Engineer: The binder covers a patch built mostly from loops, with pieces of strand and helix at its edges. The patch mixes exposed tryptophans and a tyrosine with acidic and basic side chains, so greasy, polar and charged contacts all seem possible. It belongs to an oxidoreductase molybdopterin-binding domain-containing protein from Burkholderiales, and the binder is a 63-residue minibinder. Here are the two chains.

Target: MSMSVNCNRGQWLVGLVLVTLVALTGNNARAEDFTVEISGKISNFTDPQRKVYDLTEKDIPVIKQATIRTSTNWTKTETFTGFSARDLLTKIGATGKFLDISCLDDYEYTIPVSDISKYDLVFAYMRNGVRMGIENLGPLALIYPRDQHPKELGGPDVDAKFIWQISKIVVK
Starting binder: MTEEEIKELAKEAVKEALAEGKTNFQEVLIKVRTAAYELGFPPVTEEEGEIVKKYWAEFMAEQ

Analyst: One caution first: the structures and the binding effects discussed here are all computed, and none has been measured. In the starting model, binder helix 2 supplies most of the contacts. F25 and L29 lie against the target's W74, F25 also meets W164, and Q26 reaches Y107 and W164. Helix 3 adds E46 and E50 near W74.

Engineer: Take the first mutant, E to M at position 46. The glutamate sits on helix 3, where it hydrogen-bonds to W74 of the target, rests against that ring and forms a salt bridge with R127. It also lies near the target's E78, a like charge. What does methionine do there?

Analyst: The substitution is predicted to impair binding, so the starting design remains the baseline. The model gives no reliable placement for M46, so its new contacts are unknown. A likely reason is that methionine has no charge to pair with R127, and that this matters more than moving a negative charge away from E78.

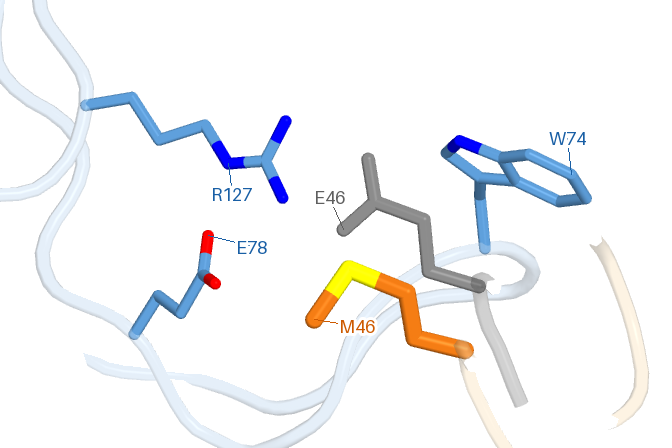
E to M at position 46, with the old side chain in gray, the new one in orange and target residues W74, E78 and R127 in blue. Each close-up shows one of several predicted models, with close polar atoms joined by dashes; a bond that most other predictions lack is treated as absent in the text.

Engineer: Next is V to L at position 44, in the loop before helix 3. The valine has no steady contact with the target. Does one extra carbon matter?

Analyst: Predicted affinity is lower, and the baseline keeps its valine. L44 has no dependable modelled position either. Since the valine touches nothing steadily, the contacts don't explain this result.

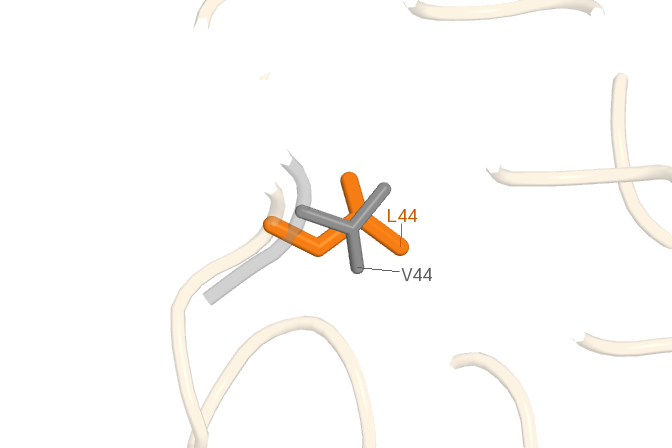
V to L at position 44, laid onto the earlier design's pose, with no target residue close enough to be drawn.

Engineer: Now R to Q at position 33, on helix 2. The arginine side chain hydrogen-bonds to the backbone of the target's N73, touches N73 and D159, and forms a salt bridge with D159. The target's R146, another positive charge, is close by.

Analyst: This one is predicted to improve binding, and Q33 enters the baseline. The glutamine keeps the bond to the N73 backbone, adds one to the N73 side chain, and still touches D159, though without the salt bridge. Relief from the like charge of R146 may outweigh the lost ion pair in this context.

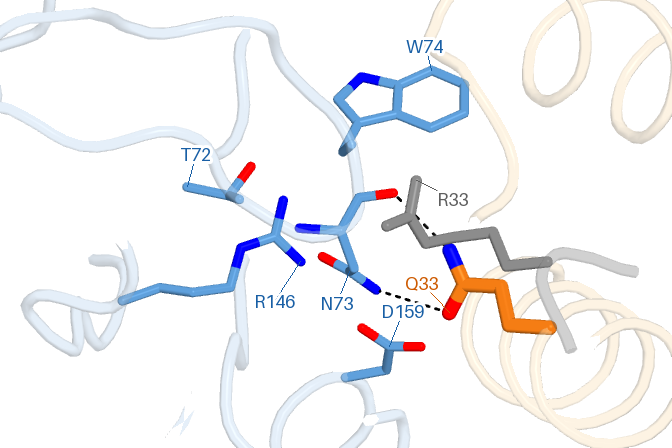
R to Q at position 33, with target residues T72, N73, W74, R146 and D159.

Engineer: The following mutant combines three substitutions: F to L at position 25, I to H at position 30 and E to M at position 46. F25 lies against W74 and W164, while I30 covers Y107, D159 and A160. In the current model E46 rests on W74 near E78.

Analyst: Together they are predicted to be very harmful, and none is kept. No trustworthy pose emerges for the three new side chains. The set gives up an aromatic ring, a greasy side chain and a charge all at once, which may explain the size of the drop, but the shares can't be separated.

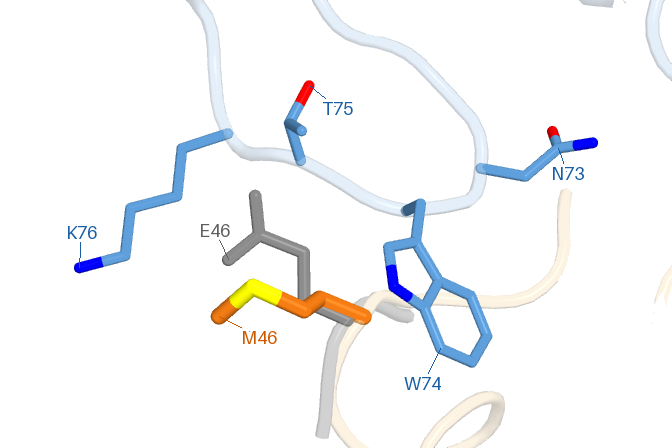
E to M at position 46 in the triple mutant, with target residues N73, W74, T75 and K76.

Engineer: Another triple: N to E at position 24, I to S at position 30 and E to Q at position 46. N24, in the loop leading into helix 2, touches the target's D105 and Y107. I30 and E46 have the contacts just described.

Analyst: Predicted affinity is far lower, and the baseline is unchanged. The new contacts can't be read with any confidence. One plausible contributor is N24E, which puts a negative charge beside D105, but the mutant doesn't isolate it from the loss of the isoleucine or of the charge at position 46.

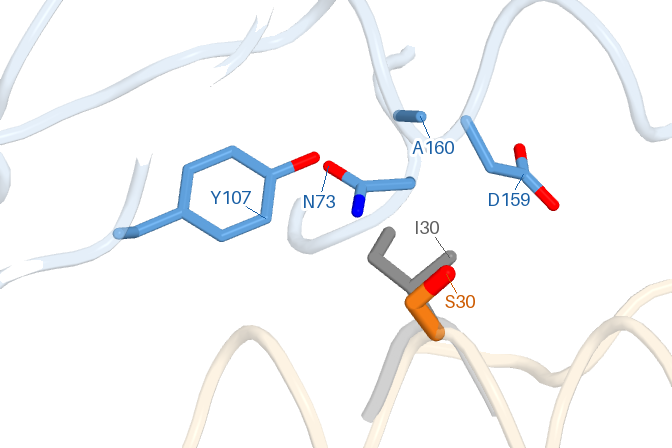
I to S at position 30 in the triple mutant, laid onto the earlier design's pose, with target residues N73, Y107, D159 and A160.

Engineer: Position 24 alone, then: N to H. The asparagine still sits against D105 and Y107.

Analyst: On its own, this substitution is predicted to impair binding severely, so N24 stays. The histidine's placement is too uncertain to list contacts. Its ring is bulkier than asparagine's side chain and may not fit the same space, though that is a tentative reading.

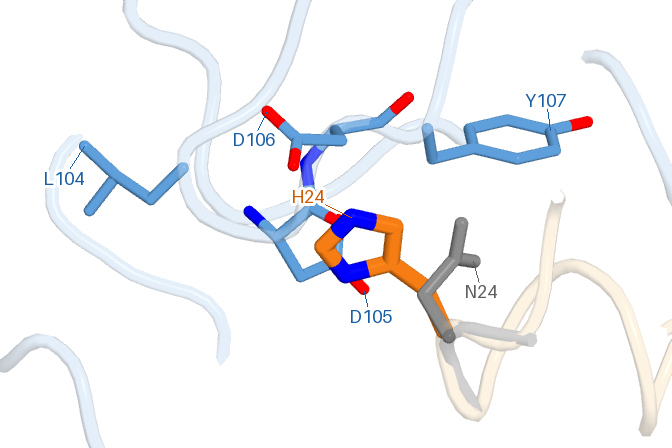
N to H at position 24, laid onto the earlier design's pose, with target residues L104, D105, D106 and Y107.

Engineer: The next mutant carries Q to K at position 26, Q to R at position 33 and E to Q at position 46. Q26 is well connected: its side chain hydrogen-bonds to D105 and to the backbone of W164, and it lies against Y107 and W164. Q33 bonds to the side chain and backbone of N73 and touches N73 and D159. E46 rests on W74, near E78.

Analyst: The combination is predicted to be strongly harmful, and the baseline holds at all three positions. The model doesn't settle where the new side chains go. Losing glutamine's polar contacts at position 26 is one possible cause, but the blame can't be divided among the three.

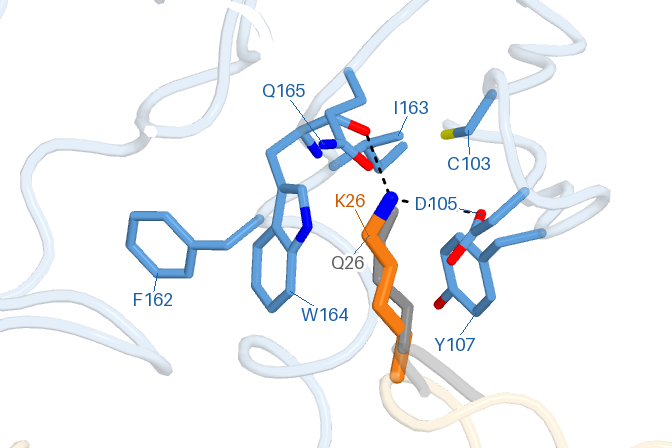
Q to K at position 26 in the triple mutant, with target residues C103, D105, Y107, F162, I163, W164 and Q165.

Engineer: What about L to Y at position 29? This helix 2 leucine lies between F25 and Q33 in the sequence and contacts W74 and W164.

Analyst: Binding is predicted to improve by a large margin, and Y29 joins the baseline. The tyrosine keeps both tryptophan contacts, adds contact with N73 and hydrogen-bonds to the N73 backbone. There are costs elsewhere: I30 loses its contact with Y107, and Q33 loses its bond to the N73 side chain. An aromatic ring that also carries a polar hydroxyl probably suits a site with two tryptophans beside an exposed backbone.

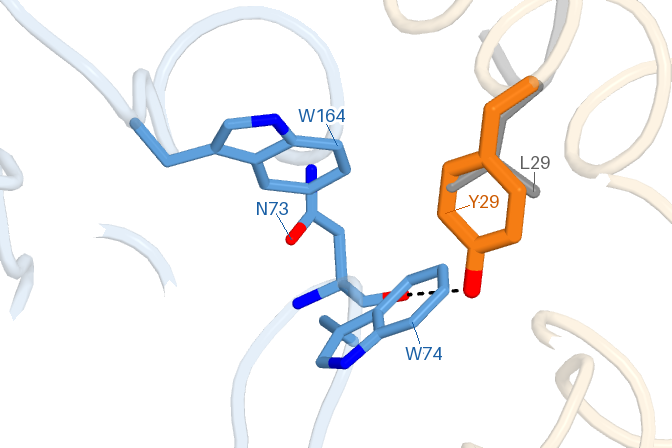
L to Y at position 29, with target residues N73, W74 and W164.

Engineer: Then T to P at position 23, in the loop just before N24. The threonine makes no steady target contact.

Analyst: It is predicted to be harmless, with affinity about the same, and the baseline keeps its threonine. The proline doesn't meet the target either. K53 of the binder gains a contact with W74, with no visible benefit overall.

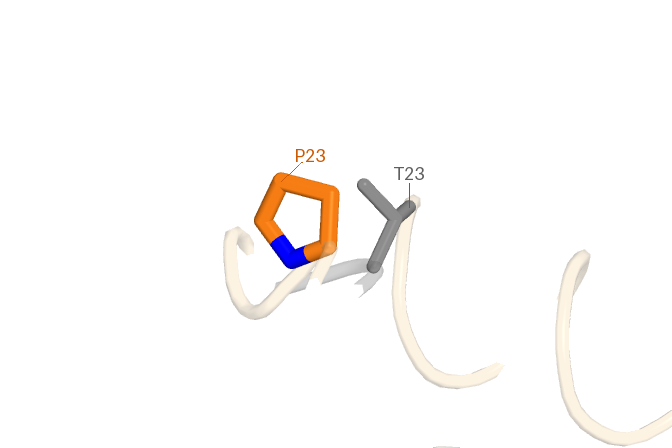
T to P at position 23, with no target residue close enough to be drawn.

Engineer: Another set of three: N to G at position 24, Q to I at position 26 and V to L at position 44. N24 touches D105 and Y107. Q26 bonds to D105 through both backbone and side chain, reaches the W164 backbone with its side chain, and lies against D105, Y107 and W164. V44 only grazes N73.

Analyst: Predicted affinity falls sharply, and none of the three is carried forward. Their new contacts remain unresolved. Isoleucine can't make the side-chain hydrogen bonds that glutamine makes, which may be part of it, but the other two substitutions cloud the picture.

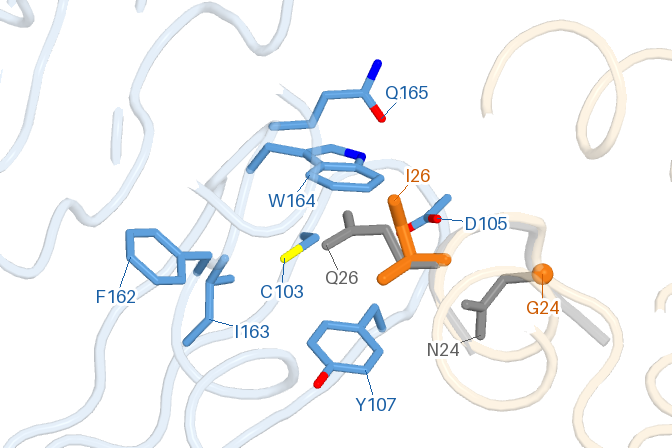
Q to I at position 26 and N to G at position 24, laid onto the earlier design's pose, with target residues C103, D105, Y107, F162, I163, W164 and Q165.

Engineer: Y to M at position 37 comes next. This tyrosine, further along helix 2, rests on the target's P156.

Analyst: The substitution is predicted to be very harmful, so Y37 stays. Here the pose is readable, and M37 still rests on P156. Around it, I30 regains Y107 but loses D159, and Y29 no longer lies against N73. The flat aromatic ring may simply cover the proline better than a flexible methionine, although the contact list alone hardly accounts for so large a drop.

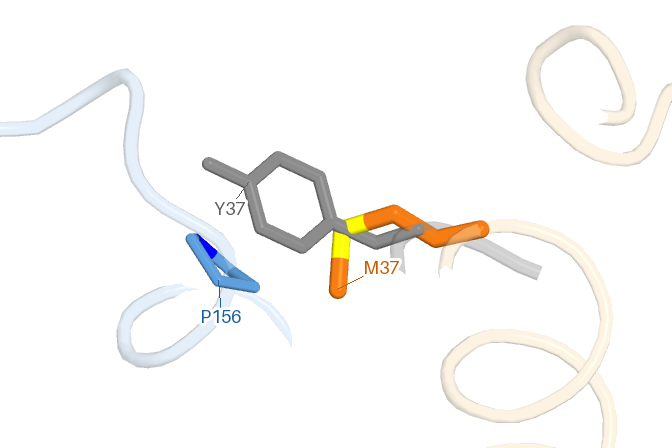
Y to M at position 37, with target residue P156.

Engineer: Now T to P at position 23, Q to R at position 33 and A to K at position 57, made together. T23 and A57, the latter on helix 3, make no steady target contact. Q33 currently bonds to the backbone of N73.

Analyst: Binding is predicted to improve, and P23, R33 and K57 all enter the baseline. R33 keeps the N73 backbone bond, touches N73 and D159, and recovers the salt bridge with D159, again with R146 nearby. P23 and K57 still meet nothing on the target. The regained ion pair is the visible candidate, yet K57 was never isolated, and P23 alone made no difference. Arginine also lost to glutamine before Y29 was present, so its value may depend on its surroundings.

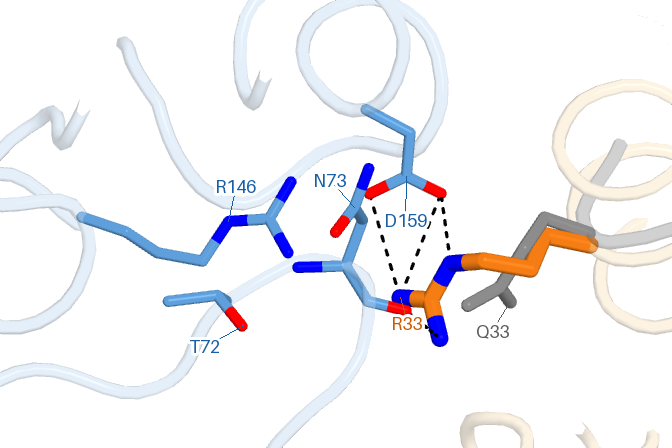
Q to R at position 33 in the triple mutant, with target residues T72, N73, R146 and D159.

Engineer: G to K at position 49, then. The glycine is on helix 3, between E46 and E50, and just brushes W74.

Analyst: Predicted affinity is much lower, and the glycine is retained. The lysine has no well-defined place in the model. A long side chain probably lacks room where the helix runs so close to W74.

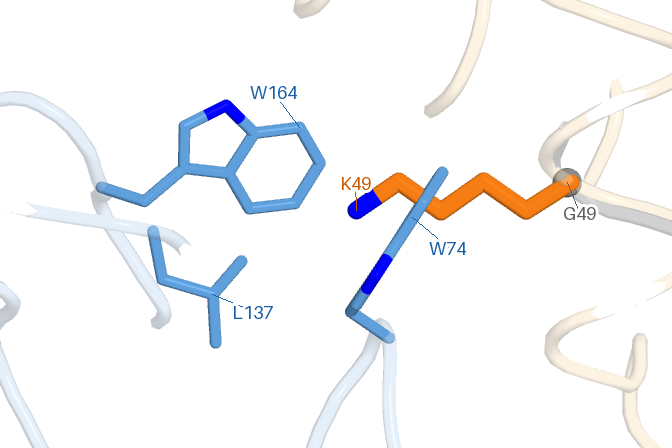
G to K at position 49, laid onto the earlier design's pose, with target residues W74, L137 and W164.

Engineer: Back to position 26, with Q to E. In this baseline the glutamine touches Y107 and W164, and its side chain bonds to the W164 backbone.

Analyst: That is predicted to impair binding badly, and Q26 remains. No firm contacts can be assigned to the glutamate. It is close in size to glutamine, so the added negative charge is the likelier problem, with D105 in the neighborhood.

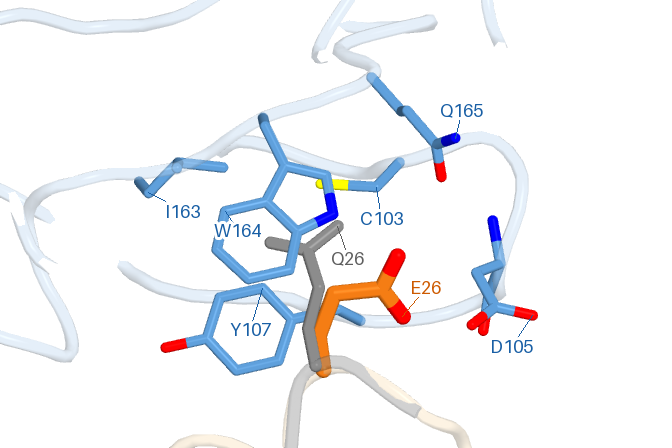
Q to E at position 26, laid onto the earlier design's pose, with target residues C103, D105, Y107, I163, W164 and Q165.

Engineer: And Q to V at the same position, replacing the same contacts with a small greasy side chain?

Analyst: Also far worse by prediction, so the baseline stands. The valine's pose is unclear. It is shorter and has no polar group, so it can't replace glutamine's bond to the W164 backbone, which is the probable loss.

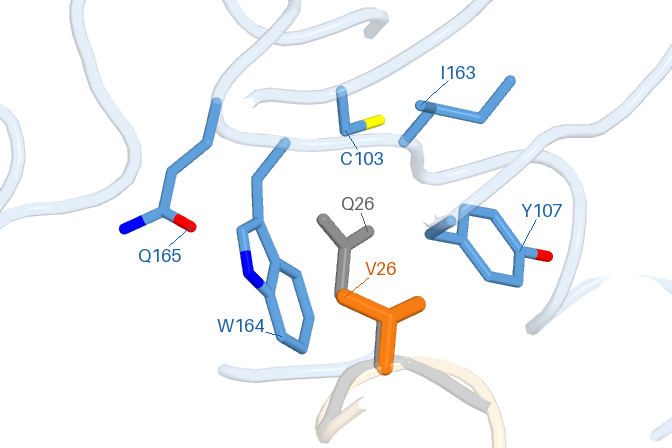
Q to V at position 26, laid onto the earlier design's pose, with target residues C103, Y107, I163, W164 and Q165.

Engineer: Position 49 again, this time G to N. The glycine's only contact is that light touch on W74.

Analyst: The mutant is predicted to bind less well, and G49 stays. The asparagine does find contacts: it lies against W74 and bonds to its backbone. But E46 gives up its hydrogen bond and contact with W74 and its salt bridge with R127, turning to the target's K76 instead. The new side chain seems to gain its place at E46's expense.

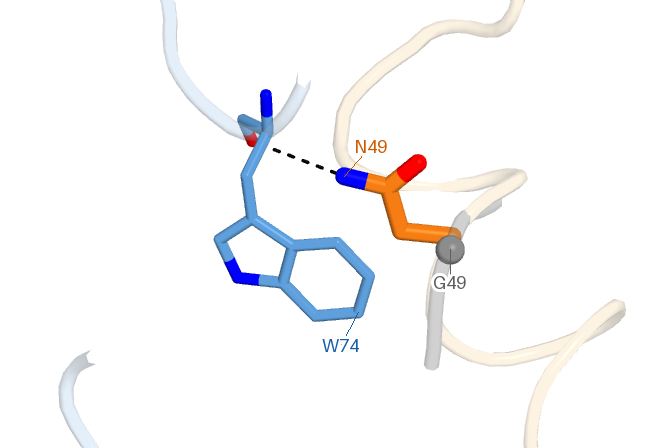
G to N at position 49, with target residue W74.

Engineer: Finally for position 26, Q to K by itself, set against the same Y107 and W164 contacts and the W164 backbone bond.

Analyst: Predicted affinity is lower, and the glutamine is kept. The lysine looks busy: it forms a salt bridge with D105, bonds to Q165, and touches C103, D105, Y107 and W164, while its backbone bonds to D105. What it lacks is the side-chain bond to the W164 backbone, which may be worth more here than the new ion pair.

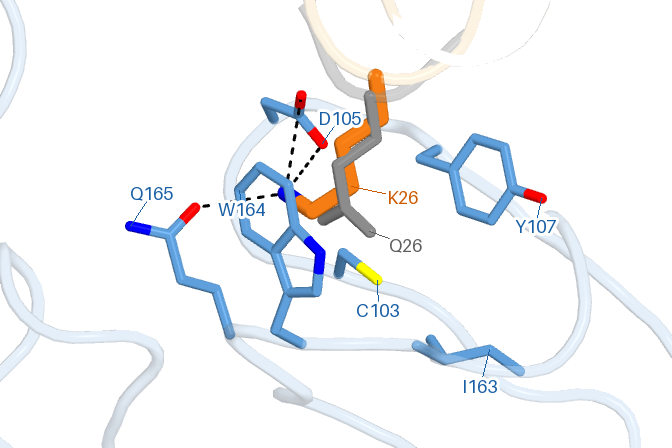
Q to K at position 26, with target residues C103, D105, Y107, I163, W164 and Q165.

Engineer: So which design is the overall best?

Analyst: The one carrying P23, Y29 and K57, with arginine back at position 33 as in the start. It is predicted to bind far better than the starting design.

Best design: MTEEEIKELAKEAVKEALAEGKPNFQEVYIKVRTAAYELGFPPVTEEEGEIVKKYWKEFMAEQ

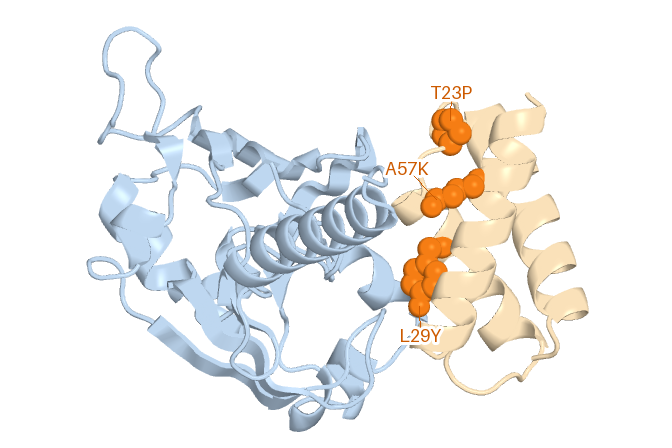
The whole final complex, with the target in pale blue, the binder in pale orange and the side chains that differ from the start as orange spheres.

Engineer: What does this target want from a binder, then?

Analyst: The predictions favor an aromatic, partly polar face on helix 2. Position 29 wants tyrosine, which meets W74 and W164 and bonds to the N73 backbone; leucine is much weaker. Position 26 wants glutamine: lysine, glutamate and valine each lose when tried alone. Position 37 favors tyrosine over methionine against P156, and position 24 favors asparagine over histidine beside D105 and Y107.

Engineer: And the charged positions?

Analyst: Position 46 favors glutamate, which can pair with R127; methionine alone does worse, and glutamine appears only in losing combinations. Position 33 needs a side chain that can bond to the N73 backbone. Both arginine and glutamine can, and which is better seems to depend on the rest of the design. Position 49 should stay glycine, since both asparagine and lysine do worse near W74.

Engineer: What remains open?

Analyst: F25 and I30 make broad contacts, and replacing them coincides with large predicted losses, but only alongside other changes. E27 and E50 also touch the target and were never varied. Away from the interface, proline at position 23 looks neutral, the effect of lysine at position 57 is unresolved, and leucine at position 44 is best avoided, for reasons the contacts don't show. Above all, the predictions warn against trading a well-matched polar contact for bulk, grease or a new charge, even when the replacement finds partners of its own.